User: Which surface of the YgjP-like metallopeptidase domain-containing protein does this minibinder cover?

Target: MKTGSQNLMMELKRDNKILVKRSKKRRKTVQIQIKDDEIIVLAPESISNEELNFFIEKAVSNFEKKKSIKNSENYLKERALFLKKKFFVENLPNFELYYSTKMGRGSWGICYSSRGVITLNHKLSTYPEWVLDYVIVHEMAHFIYQDHSRKFWEIVSRYPLKERAIGFLMAKASEIKEN

Starting binder: MSDFSFFQFPYPPSIPESEEELEELLEAALYGSTDDGPHPLNPGDLSEEEKEEIRRVYREYWRLFR

Modelled complex:
Amino acid sequence: MKTGSQNLMMELKRDNKILVKRSKKRRKTVQIQIKDDEIIVLAPESISNEELNFFIEKAVSNFEKKKSIKNSENYLKERALFLKKKFFVENLPNFELYYSTKMGRGSWGICYSSRGVITLNHKLSTYPEWVLDYVIVHEMAHFIYQDHSRKFWEIVSRYPLKERAIGFLMAKASEIKEN
Amino acid sequence: MSDFSFFQFPYPPSIPESEEELEELLEAALYGSTDDGPHPLNPGDLSEEEKEEIRRVYREYWRLFR
């Protein structure tokens, strides 16, 4: 009988699917890949199950921590401050950022410039950080230019991943329409 | 695109015997390059936050297991 289970599952710790692949060709590293709720571990044959469990638990904990941090209002504030320093030479008013569940289809952010508030579609918390960053930059630019003029887009174009983020958000809006 | 994370921890054939050797290993692993089996991950693909987390985790591993 083959030993069977070493490439299937180590342990079902968090309802995640964990697949461990041991290889003679891997000698100096343990790599853990996490995508949504799937975990793939690439490991040397020599690693013990106790060592594997240690590294897996730390990687999963870090992944869950990052995901939780993306959802926090402190996280949004820190992103906005970073992006302001990096891309804005203009003075911006003090402002707060919030996620909202009340935004309409295809609306990713709103700047309430008179109140110093930016609201962001809560679905952005599930998208890559560079998509969230684009929307934050876009809304911060509304503190300077309220409409989508040439001058507005000149500011937003300081963000180098603008076109990629727009494409991502357009694709997400299309998925909603098809359903 | 879905969230996607890579974590690559050093697992050397020779265990560091001192804190100095540990720090040298970590510097090489995080700022050097490595070619180790299928799906190698270049350290240049990691943020400084990710590097610091890997460093913290490996130090804990080293203290507990080696």

Advisor: It covers an exposed strand, the preceding basic loop and a neighboring helix. The binder's first strand pairs with target Val30 to Ile34, binder Asp36 holds the loop, and the binder's second helix lies against target Phe54 and Phe55. All structures and binding effects here are computed, not measured.

User: What do binder Asp3→Pro and Phe4→Asp do?

Advisor: The predicted effect is negative against the starting design, our reference. Binder position 3 loses its salt bridge to target Lys70. The new Asp4 gains one with target Lys172 but sits near target Asp36, where like charges may repel.

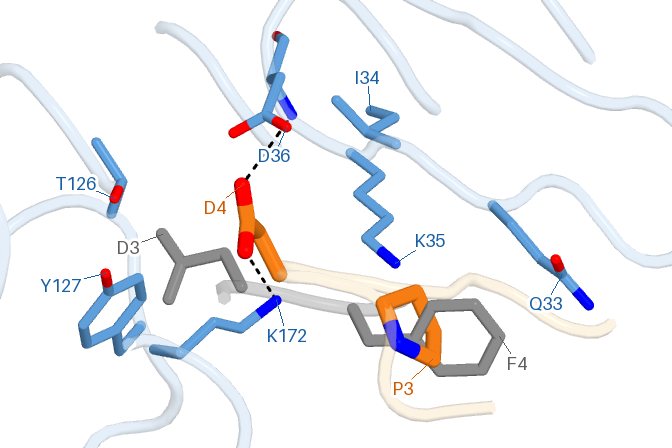
Phe4→Asp and Asp3→Pro, with old side chains gray, new ones orange, and target residues including Asp36 and Lys172 blue. These views use one predicted model apiece and draw its polar contacts as dashes; the text goes by what most predictions agree on, which may be fewer bonds.

User: And Asp3→Ile with Ser5→Trp?

Advisor: This is a poorer predicted binder. Trp5 keeps the backbone pairing with target Ile34 and reaches target Lys66, but Ile3 only grazes the surface. Losing the bridge to target Lys70 may contribute.

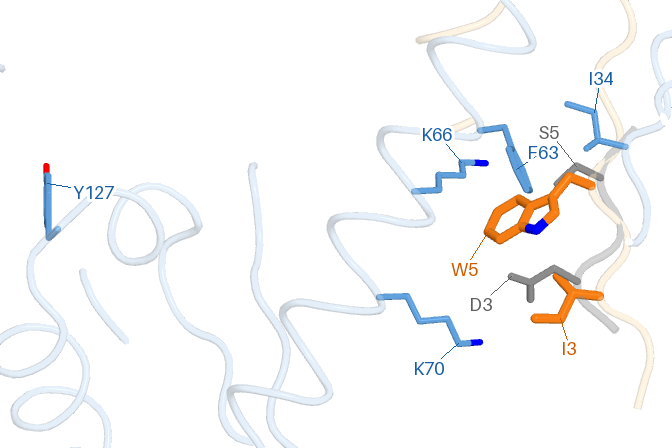
Ser5→Trp and Asp3→Ile beside target Phe63, Lys66 and Lys70.

User: What about Leu41→Met and Glu53→Arg?

Advisor: The calculation disfavors them. Binder loop residue 41 has little contact to lose, whereas helix residue 53 stops resting on target Asn62. Arginine may suit that lysine-rich target helix poorly.

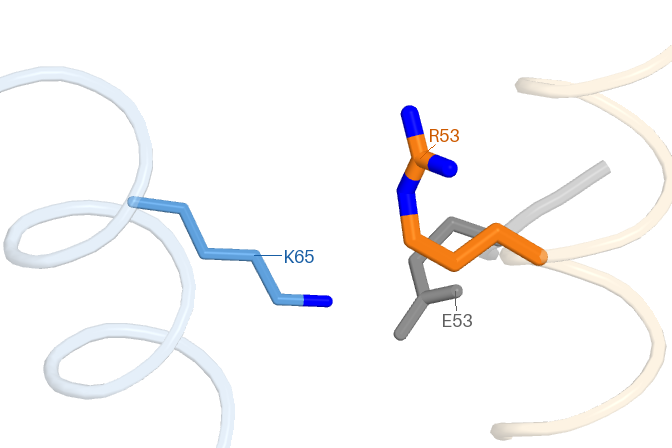
Glu53→Arg near target Lys65, with the old binder overlaid on the new pose.

User: How do Phe7→Leu and Phe65→Leu fare?

Advisor: They are predicted to be very damaging. In the binder's strand, Leu7 stays paired but no longer reaches target Ile34. In its helix, Leu65 loses the ring's contacts with target Glu50, Glu51 and Phe54. Either loss could matter.

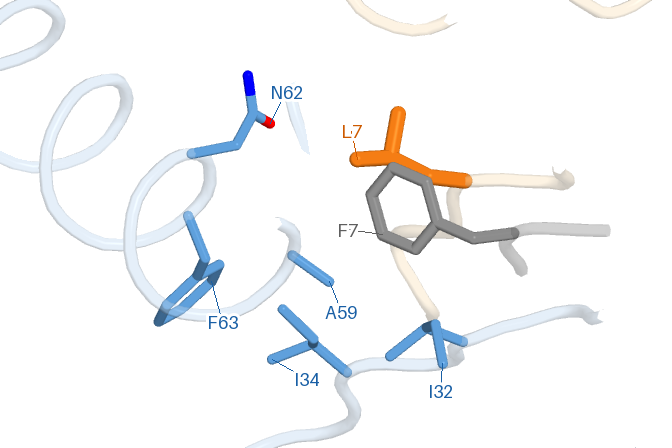
Phe7→Leu among target Ile32, Ile34, Ala59 and Asn62.

User: What happens with Phe7→Asn and Asp36→Pro?

Advisor: Binding is far less likely by the model, which finds no reliable arrangement. In the reference, binder Phe7 covers target Ile34 and Ala59, while binder Asp36 hydrogen-bonds to the target backbone from Arg27 to Thr29. Polar asparagine and rigid proline seem ill suited to those roles.

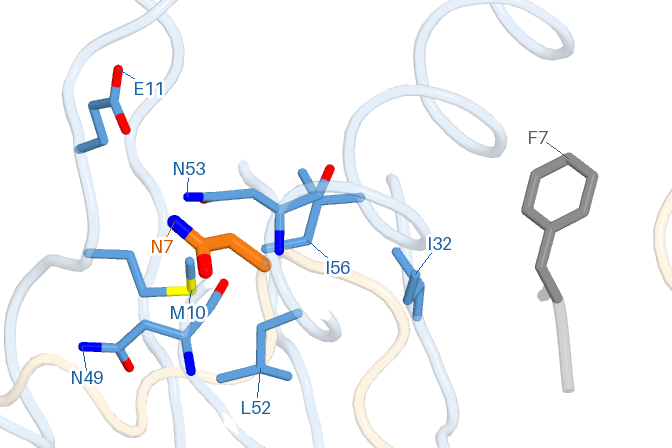
Phe7→Asn overlaid on the earlier pose, near target Ile32, Leu52 and Ile56.

User: And the trial of Phe7→Tyr with Leu64→Arg?

Advisor: Its predicted effect is negative. Binder Tyr7 adds a hydrogen bond to the backbone of target Phe63, and Arg64 still touches target Phe54. The cost may lie elsewhere, as binder Pro38 and His39 lose backbone hydrogen bonds.

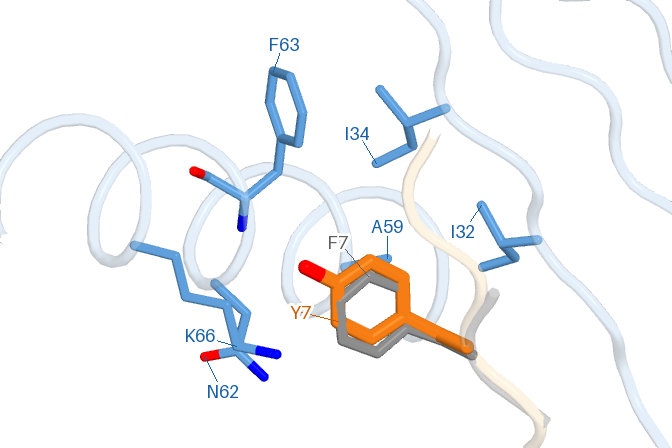
Phe7→Tyr beside target Ile34, Asn62 and Phe63.

User: What if Phe7→Asn comes with Val57→Ile?

Advisor: That is strongly disfavored by the calculation, and the binder cannot be placed with confidence. Its Val57 originally rests on target Phe54, Phe55 and Lys58. Both Asn7 trials end alike, suggesting that position 7 needs a nonpolar side chain, though neither isolates it.

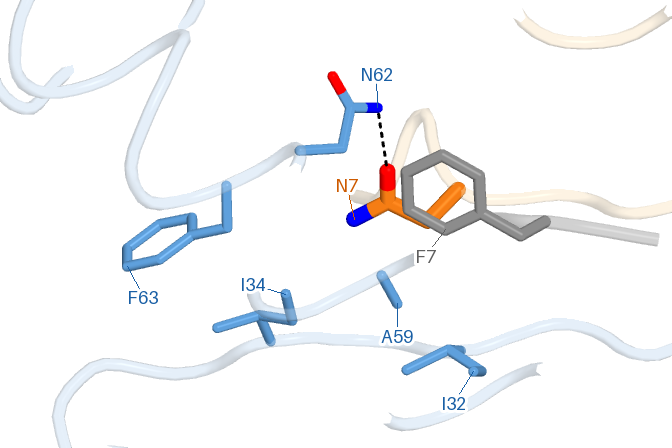
Phe7→Asn with target Ile32, Ile34 and Ala59.

User: How about Ser5→Val and Glu53→Lys?

Advisor: They make a much poorer predicted binder. Val5 keeps serine's contacts, but Lys53 leaves target Asn62, and the binder's loop loses backbone hydrogen bonds to target Arg26. Positive charge at 53 is again a suspect.

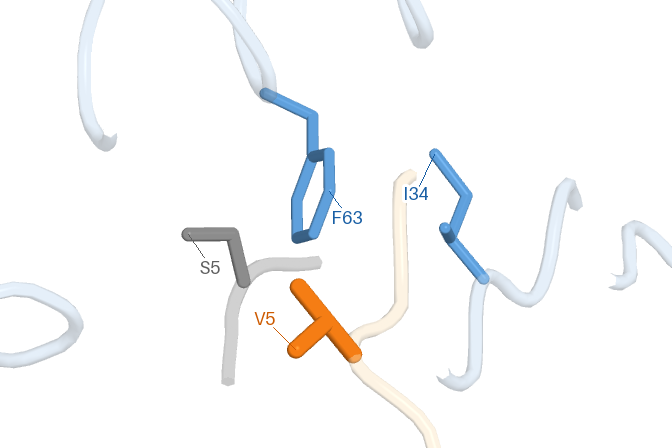
Ser5→Val near target Ile34 and Phe63, with the old binder overlaid on the new pose.

User: What follows from Tyr11→Glu and Asp36→Trp?

Advisor: The predicted effect is strongly negative, with no dependable complex to inspect. Binder Tyr11 originally nestles against target Val30, Pro44 and Ile47, an unlikely home for a charge. Tryptophan lacks the carboxylate that holds the target loop.

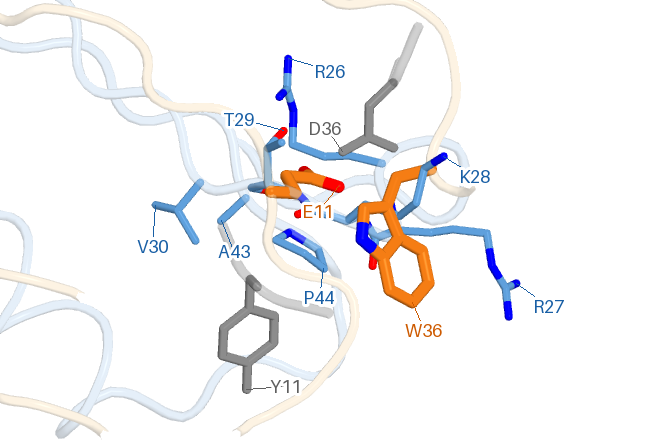
Tyr11→Glu and Asp36→Trp overlaid on the earlier pose, by target Arg26 to Val30 and Pro44.

User: And Asp3→Thr, Tyr11→Ala, Asp36→Ile and His39→Arg together?

Advisor: They are predicted to be severely damaging, leaving the placement uncertain. The binder gives up its ring at 11, its carboxylates at 3 and 36, and the histidine against target Leu42. Their contributions cannot be separated.

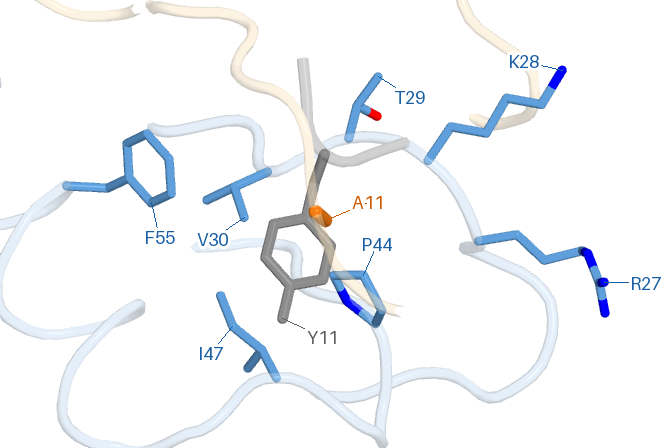
Tyr11→Ala among target Val30, Pro44 and Ile47.

User: What about Asp3→Pro, Ser5→Tyr, Phe6→Val and Pro40→Ser?

Advisor: This set is predicted to be advantageous and becomes the reference. Binder Tyr5 keeps the strand pairing and lies against target Lys66 as well as Phe63, while position 6 shifts from target Gln33 to Gln31. Binder Pro3 and Ser40 only brush the surface. Tyrosine's broader packing may help, but Trp5 makes similar contacts in a disfavored trial, so contacts alone do not explain the gain.

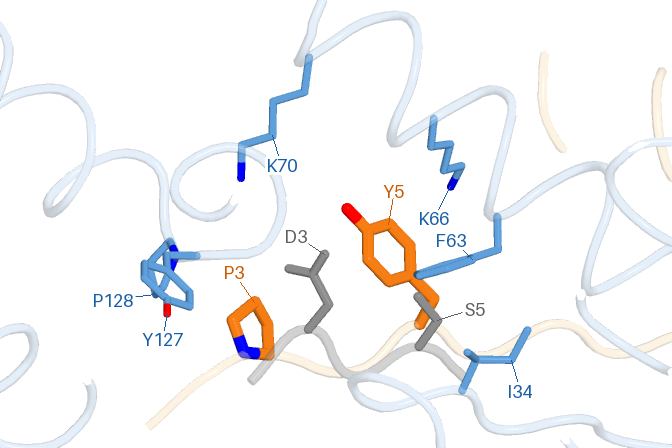
Ser5→Tyr and Asp3→Pro with target Phe63, Lys66 and Pro128.

User: From there, what do Phe7→Leu and Val57→Tyr do?

Advisor: Binding becomes less likely, by the model. Binder Leu7 stays paired but keeps only target Ala59 of the ring's packing partners. Tyr57 trades target Phe54 and Phe55 for Asn62, perhaps because it is too bulky for valine's place.

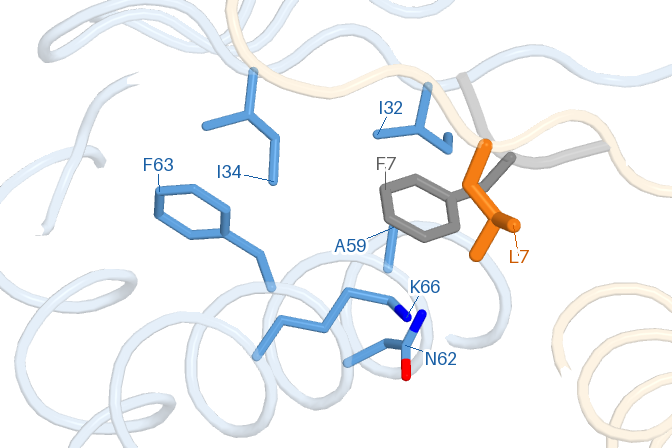
Phe7→Leu near target Ala59, Phe63 and Lys66.

User: And Tyr11→Phe with Glu50→Asp?

Advisor: They are predicted to be tolerated, with about the same result, so the reference stays. Binder Phe11 keeps the packing without the hydrogen bond to target Glu51, and Asp50 preserves the salt bridge to target Lys66. The ring seems to matter more than its hydroxyl.

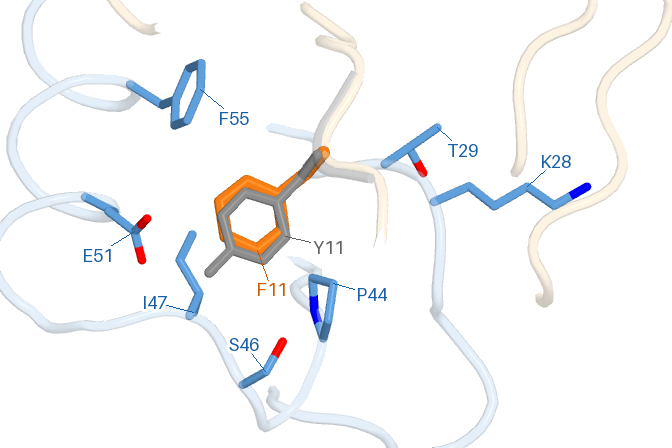
Tyr11→Phe beside target Pro44, Ile47, Glu51 and Phe55.

User: How do Asp36→Asn, Glu50→Leu, Val57→Ala and Leu64→Ile fare?

Advisor: The calculation strongly disfavors them. Binder Asn36 lets go of the basic loop despite resembling aspartate, which suggests that charge matters there. Leu50 also loses the bridge to target Lys66, and Ala57 falls short of target Phe54 and Phe55. Binder Ile64 keeps its contact.

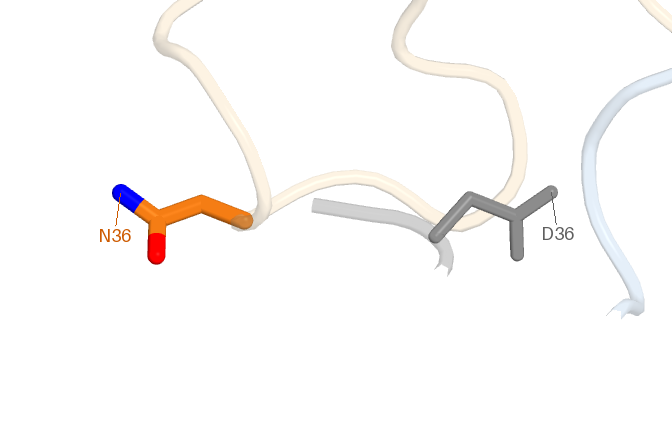
Asp36→Asn, with the old binder overlaid on the new pose and no target residue near enough to draw.

User: What of Pro3→Asn, Pro10→Lys, Pro38→Val and Glu50→Met?

Advisor: The result is a far poorer predicted binder with no trustworthy placement. In the reference, Pro3 and Pro10 hardly meet the target, Pro38's backbone bonds to target Arg26, and binder Glu50 pairs with target Lys66. Removing prolines may loosen the binder's shape.

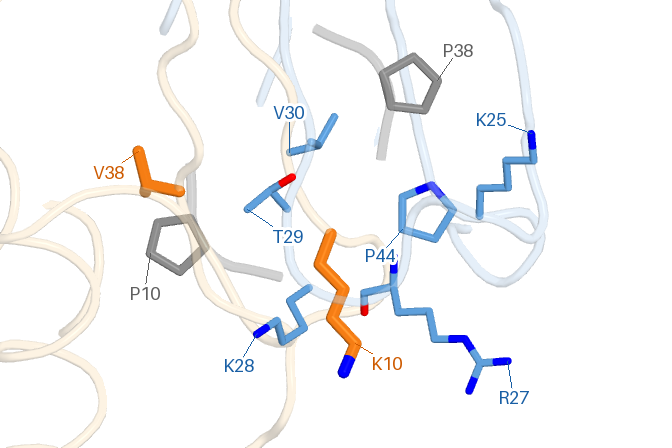
Pro38→Val and Pro10→Lys overlaid on the earlier pose, near target Lys25, Arg27 and Lys28.

User: And Phe7→Ile with Phe9→Val?

Advisor: The predicted effect is positive, and both enter the reference. They keep their backbone bonds to target Ile32 and Val30, while their packing narrows to target Ile32 and Phe55. Binder Tyr5 now reaches target Ile34 and Ala59, and binder Phe4 joins the pairing. Beta-branched residues favor strands, and these smaller ones may also make room for Tyr5.

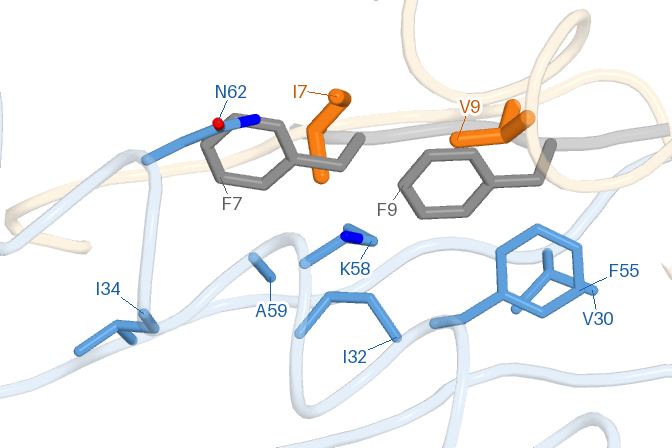
Phe7→Ile and Phe9→Val with target Val30, Ile32, Ile34 and Phe55.

User: Which design is best overall?

Advisor: The one carrying Asp3→Pro, Ser5→Tyr, Phe6→Val, Phe7→Ile, Phe9→Val and Pro40→Ser. It is a far better predicted binder than the start, with a confidently modelled interface.

Final binder: MSPFYVIQVPYPPSIPESEEELEELLEAALYGSTDDGPHSLNPGDLSEEEKEEIRRVYREYWRLFR

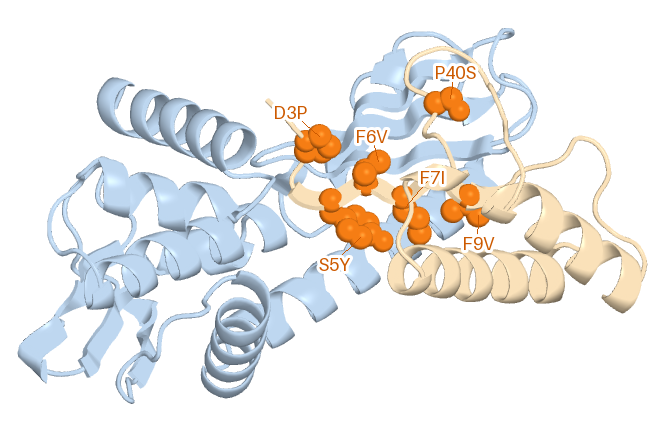
The final complex, with the target pale blue, the binder pale orange and substituted side chains as orange spheres.

User: What does this target want from a binder?

Advisor: The predictions favor a strand paired along target Val30 to Ile34, with aromatics at binder positions 4 and 5 and beta-branched nonpolar residues at 7 and 9. They favor a ring at 11 against target Pro44 and Ile47, and aspartate at 36 facing the basic loop. On the binder's helix, compact Val57 and aromatic Tyr61 and Phe65 cover the patch around target Phe54 and Phe55.

Because every trial combines substitutions, individual preferences remain inferences. The calculations argue against asparagine at binder position 7, positive charge at 53, alanine or tyrosine at 57, and removing the rings at 11 or 65, the carboxylate at 36 or the prolines at 10 and 38.